Researcher: What surface does this nanobody cover on its target, a LuxR family transcriptional regulator from Pantoea?

Modeller: It covers a patch of helix, a neighbouring strand and nearby loops. The structures and binding effects we discuss all come from computation, not measurement.

Researcher: The target sequence is MIGEDYFSWRENVEQHFQVLTAAPQLKGLLQDYIQSLGFDFFAFFIQHRVPFTRPRVYLHDTYPEAWIKRYKERNYYAIDPVLQRCLRAGKGVEWTPELFCSAKEMWQEAGNFGLLSGFSCSAMASNRAVGILSIGSHRPFITDCRQVELEVKLHFLAEQSLCLLERLNDEALMVQGNDFSQRELEILKWTAEGKTSQEISLILSISEHTVNFYQKNMKKRFNVSNKTQIACYAAAIGVI

The starting nanobody, numbered sequentially along the chain, is EVQLVESGGGLVQAGGSLRLSCVASGIDVEKYVLAWYRQPPGNERDWVATINRRETLYADSVKGRFTVSRDNAKNTLYLQMNSLEPEDTATYYCWDFYNNIWGQGTLVTVSS

Structure prediction before any mutation:
Amino acid sequence: MIGEDYFSWRENVEQHFQVLTAAPQLKGLLQDYIQSLGFDFFAFFIQHRVPFTRPRVYLHDTYPEAWIKRYKERNYYAIDPVLQRCLRAGKGVEWTPELFCSAKEMWQEAGNFGLLSGFSCSAMASNRAVGILSIGSHRPFITDCRQVELEVKLHFLAEQSLCLLERLNDEALMVQGNDFSQRELEILKWTAEGKTSQEISLILSISEHTVNFYQKNMKKRFNVSNKTQIACYAAAIGVI
Amino acid sequence: EVQLVESGGGLVQAGGSLRLSCVASGIDVEKYVLAWYRQPPGNERDWVATINRRETLYADSVKGRFTVSRDNAKNTLYLQMNSLEPEDTATYYCWDFYNNIWGQGTLVTVSS
């Protein structure tokens, strides 16, 4: 019953994550931690804020391959109530029939592929991407007293995973808009305030050509077409 | 209204056998994921076994001694318990995964 207390566990997690040097190592480490919590599978889903109509997504998982194949075939990410709840509120979510009332066929199929119980929690990266860590079990298991423990521990594991991916500049999280120079940030903020290139040039005491040059480079950097998109993307990912 | 009714519990001596039944209504035992749990006196419910459309899974403590089966004509799930030990003493529950519905349970007492 008495194992390592939460603070010792937390230090252990930090130490193990700090020494990782490559993103593929994350999968094994997460699997070890979720198995120590009594679960069989995990999925770490990352959704970016941009592009707004088709956000970039990444998935790392140890779920049954047949379930992942079925999940993709049926386009379940579009209706998955776990994702919907975690992306909106950031709270811990236990997998229950009530949660899946709008996705009953998905619930039935998860059970037939061995995902009989689970819990999900989310964390936010510095670029405001959301990482959702889900853990599942092939055993039908409900423990009334574990919900707070799981919420706290999964949130921390999700945070540590995002921090690692950011530190390694991994493609799952690599949109490094935080690398703007002081001058770039100044131009970006005035652009977001609706100033023209000429107004910005006067405010910053530089040529309008220089302002246009910075804005052109930021359009390329964000892969967007106009100043509205530069400003919206920068705000969405927390640069400004 | 999904309903699960367990029966077949009772007093048995160590080394003996019992067969528990779970009669279902409102679901089709052939197609649904169903499980057996047990709750020893003064303890939490423990998982015993699960049957789904693909396989049957057992807790390590009962593997080789307990067997889950279905009778589709009677819409009934069975738990055959062999080589019973005093530690198997518990109230046994049937569980429907899809609806999260429990039966009322049936008591099994294994005397030494």

Hypothetically, would Thr50Ser with Phe97Pro make this binder worse at binding the target or better?

Modeller: Far worse, by prediction. Binder Thr50, in CDR2, originally rests against target Leu116, while Phe97, in CDR3, lies against the target's Trp107, Gly111 and Leu116. The mutant has no reliable pose. Losing a methyl group and an aromatic ring may strip away nonpolar contact, but I can't separate their effects.

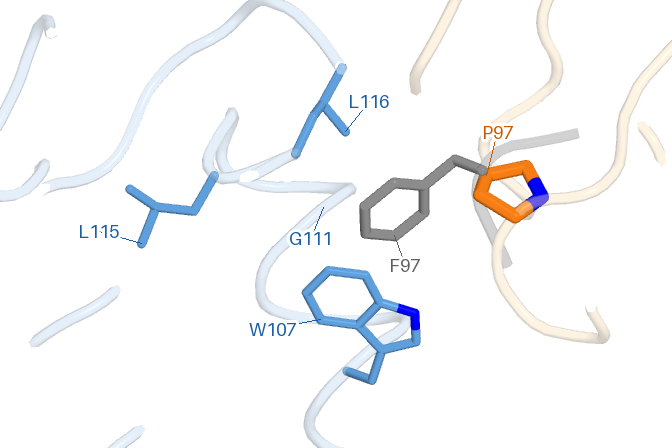
Phe97Pro near target Trp107, Gly111 and Leu116, with the old side chain gray, the new one orange and target residues blue. These views use one predicted model apiece and draw its polar contacts as dashes; only those that persist from model to model count as bonds in the text.

Researcher: What's the likely effect of Leu57Tyr?

Modeller: Likely no real change in predicted binding. Either side chain at this CDR2 position touches target His138. Binder Asn52 gains a hydrogen bond to the backbone of target Gly111, while binder Tyr98 loses its backbone bond to target Trp107, perhaps an even trade. The starting design remains the running best.

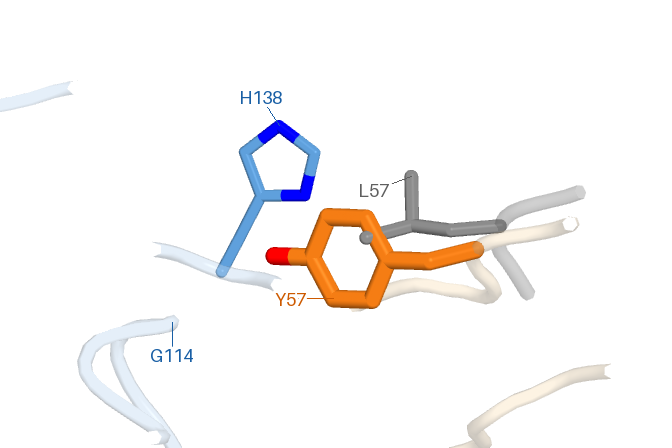
Leu57Tyr beside target Gly114 and His138.

Researcher: Say we engineered Tyr32Phe and Thr50Arg into the binder. Gain, loss, or no real change in binding?

Modeller: A predicted loss. Tyr32, in CDR1, only grazes target Gln108 beforehand, and the mutant can't be placed with confidence. A long, charged arginine may suit nonpolar target Leu116 poorly, though removing the tyrosine's hydroxyl could also matter.

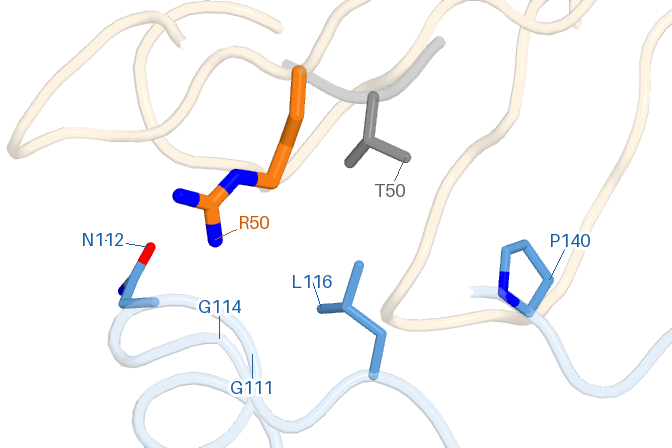
Thr50Arg near target Asn112, Leu116 and Pro140.

Researcher: Would Thr50Leu on its own make binding worse or better?

Modeller: Worse, the model predicts, and no dependable pose replaces the original one. Leucine should be a good chemical partner for target Leu116, so I infer that this site needs threonine's compact shape or its hydroxyl.

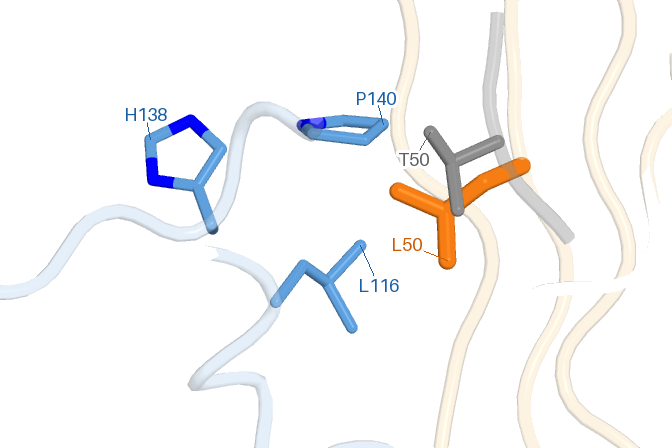
Thr50Leu near target Leu116, His138 and Pro140.

Researcher: What should we expect from Thr50Phe?

Modeller: A large loss in predicted binding, again with an uncertain pose. The ring is bulkier than leucine and the outcome poorer, which suggests there is little room where Thr50 meets target Leu116.

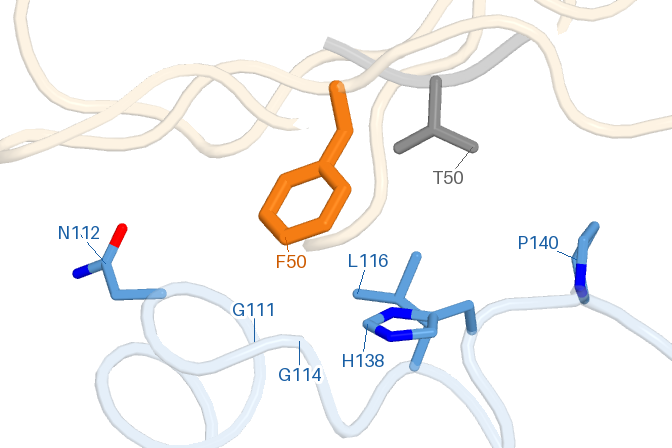
Thr50Phe amid target Gly111, Leu116, His138 and Pro140.

Researcher: Suppose we put in Val33Lys and Asn99Val. Gain, loss or neither?

Modeller: A large computed loss. Val33, in CDR1, sits against target Gly111 and Asn112, while Asn99, in CDR3, just brushes target Pro97. The mutant finds no convincing placement. Lysine may be too long and charged for valine's spot, but either mutation could be responsible.

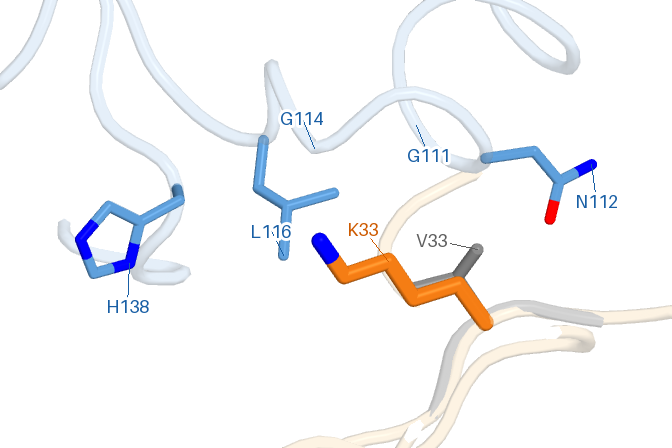
Val33Lys, laid onto the earlier design's pose, near target Gly111, Asn112 and Leu116.

Researcher: Hypothetically, would Ala35Gln weaken binding or strengthen it?

Modeller: It is predicted to weaken it greatly, leaving the pose unresolved. Ala35, in CDR1, has no consistent contact with the target, so contacts don't explain this. Glutamine might crowd the nanobody's own side chains.

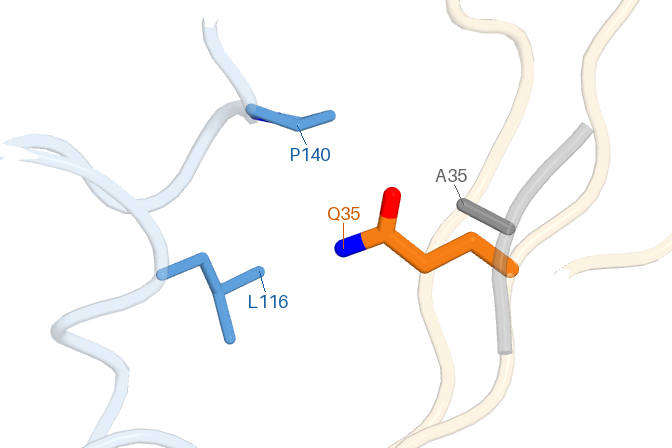
Ala35Gln with target Leu116 and Pro140.

Researcher: What's the likely effect of Arg54Tyr?

Modeller: Likely a gain in modelled binding. Arg54, in CDR2, leans on target Phe113. Tyrosine keeps that contact and also reaches target Asn112, and its flat ring plausibly fits this aromatic and amide surface better than a flexible, charged chain. This mutant becomes the running best.

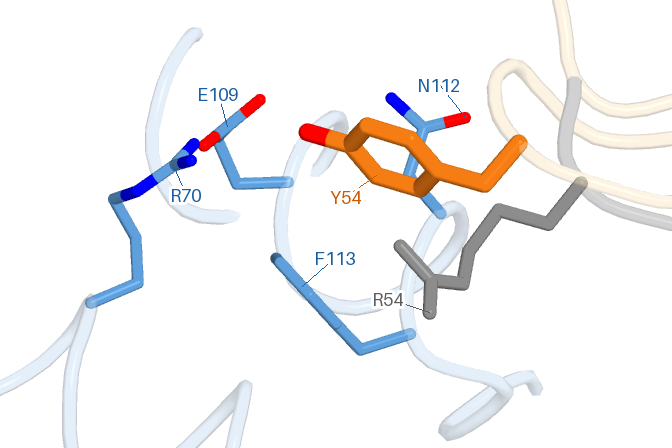
Arg54Tyr near target Asn112 and Phe113.

Researcher: Say we added Leu57Met and Phe97Leu to that. Gain, loss, or no real change?

Modeller: A large predicted loss, with no trustworthy pose. Leu57 hardly reaches target His138 in the running best, whereas Phe97 spans target Trp107, Gly111 and Leu116. I suspect leucine can't replace the ring's broad face, though the methionine may contribute.

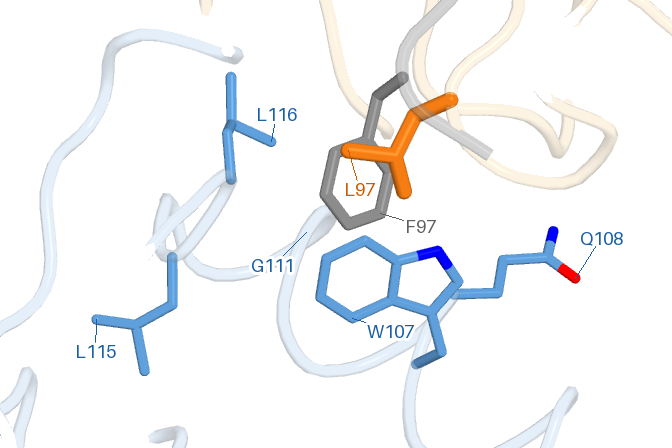
Phe97Leu near target Trp107, Gly111 and Leu116.

Researcher: Would Lys31Asn make the binder worse or better?

Modeller: Better, according to the prediction. Lys31, in CDR1, hydrogen-bonds through its backbone to target Gln108, while asparagine only skims that residue. Binder Trp102 also loses contact with target Pro140, so the contacts don't account for the gain. The running best now carries Tyr54 and Asn31.

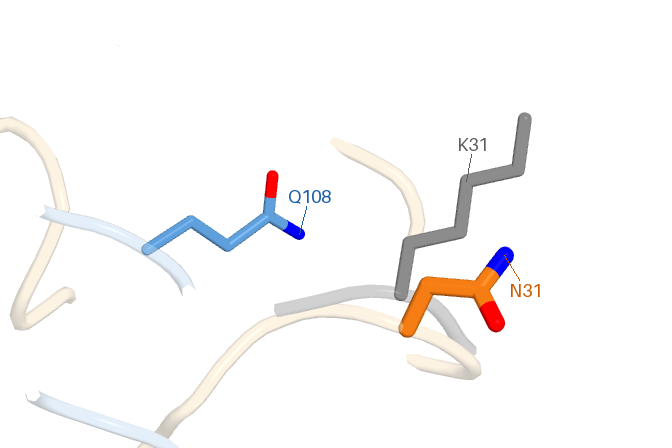
Lys31Asn beside target Gln108.

Researcher: What are Phe97Tyr and Asn100Leu likely to do together?

Modeller: They are expected to cause a large loss in binding. Beforehand, Phe97 lies on target Trp107, Gly111 and Leu116, and Asn100, in CDR3, on target Pro97. Afterwards the pose is too uncertain to read. The added hydroxyl may not fit, or the loop may need its polar asparagine.

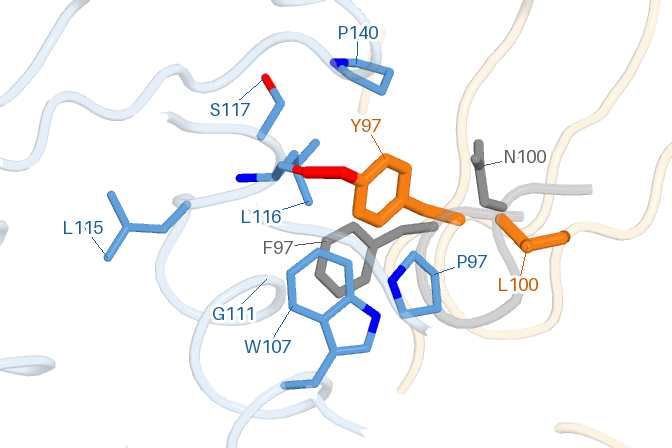
Phe97Tyr and Asn100Leu near target Pro97, Trp107, Gly111 and Leu116.

Researcher: Say we engineered in Thr50Trp and Tyr98Trp. Gain, loss or neither?

Modeller: A large predicted loss, without a credible pose. Thr50 now only lightly touches target Leu116. Tyr98, in CDR3, rests on target Lys104, Trp107 and Gln108, with a backbone hydrogen bond to Trp107. Crowding at position 50 would fit the earlier mutants, but neither tryptophan is isolated here.

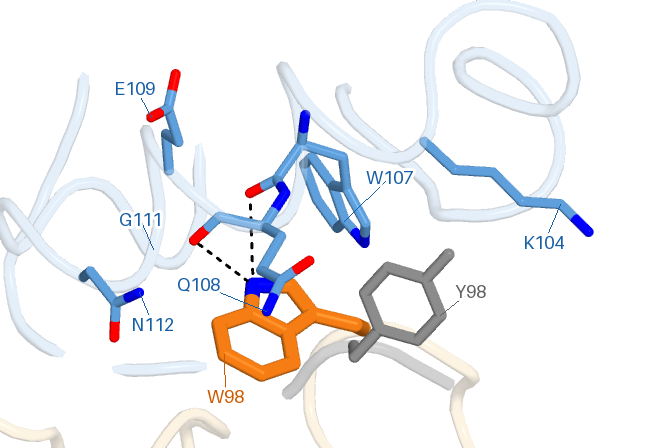
Tyr98Trp near target Lys104, Trp107 and Gln108.

Researcher: Hypothetically, would Tyr98Val make binding worse or better?

Modeller: Far worse, as modelled. Valine still touches target Lys104 and Gln108, but loses both the packing and the hydrogen bond with Trp107. Binder Phe97 picks up a backbone bond to that tryptophan, and binder Asn100 bonds to target Glu98. Apparently these don't make up for the ring in this setting.

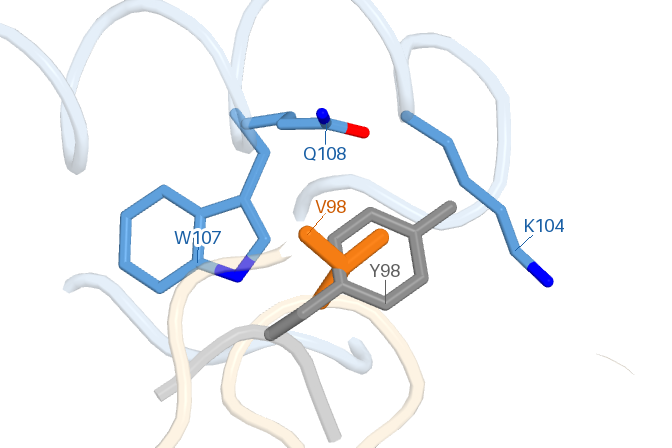
Tyr98Val beside target Lys104, Trp107 and Gln108.

Researcher: What's the likely effect of Leu57Tyr with Tyr98Val?

Modeller: Likely a gain in predicted binding, making this the running best. Val98 again keeps target Lys104 and Gln108 but gives up Trp107. Leu57 has no steady contact by now, whereas Tyr57 reaches target Leu116 and His138. Binder Tyr32 settles on target Gln108, Asn52 bonds to the backbone of target Gly111, and framework Asp60 forms a salt bridge with target Arg139, although binder Trp95 leaves target Pro140.

Leu57Tyr is neutral in the starting design and Tyr98Val alone is harmful, so their effects seem to depend on context. Perhaps together they let the nanobody sit slightly differently.

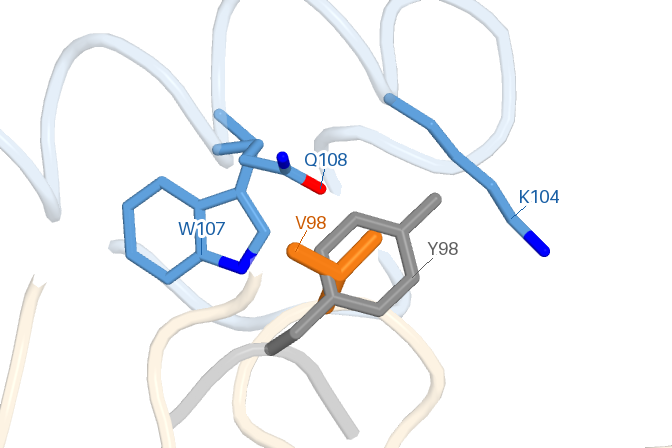
Tyr98Val in the double mutant, beside target Lys104, Trp107 and Gln108.

Researcher: Which design is best overall?

Modeller: The one carrying Lys31Asn, Arg54Tyr, Leu57Tyr and Tyr98Val. Its predicted binding is far better than the starting design's, and its interface is modelled with confidence. Its sequence is EVQLVESGGGLVQAGGSLRLSCVASGIDVENYVLAWYRQPPGNERDWVATINRYETYYADSVKGRFTVSRDNAKNTLYLQMNSLEPEDTATYYCWDFVNNIWGQGTLVTVSS

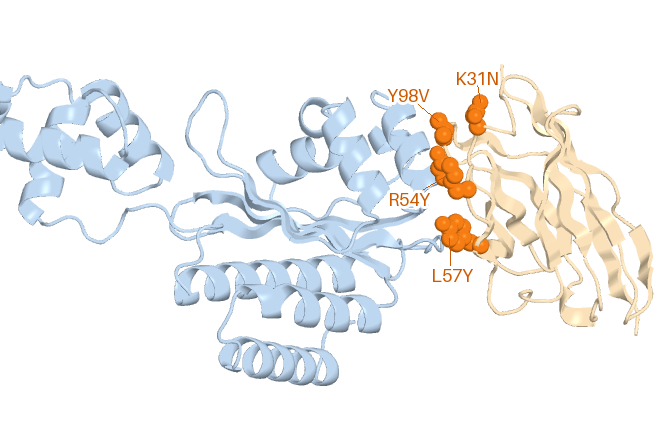
The whole final complex, with the target pale blue, the binder pale orange and the side chains that differ from the start as orange spheres.

Researcher: What does this target want from a binder?

Modeller: The predictions favor close packing along the target's Lys104 to Leu116 stretch. In the binder, that means Phe97 against target Trp107, Gly111 and Leu116, compact Val33 and Thr50, and tyrosines at 54, for target Asn112 and Phe113, and at 57, for target Leu116 and His138.

Polar binder residues complete the modelled interface. Asn52 bonds to the target backbone at Gly111 and Asn112, while the backbones of Asn31 and Arg53 bond to target Gln108 and Asn112 respectively. Asn99 pairs with target Lys104, Asn100 with target Glu98, and Asp60 with target Arg139.

The predictions argue against larger side chains at binder positions 35 and 50, and against Val98 without Tyr57. They also favor keeping Val33 and Phe97, though less firmly, since neither is ever mutated alone.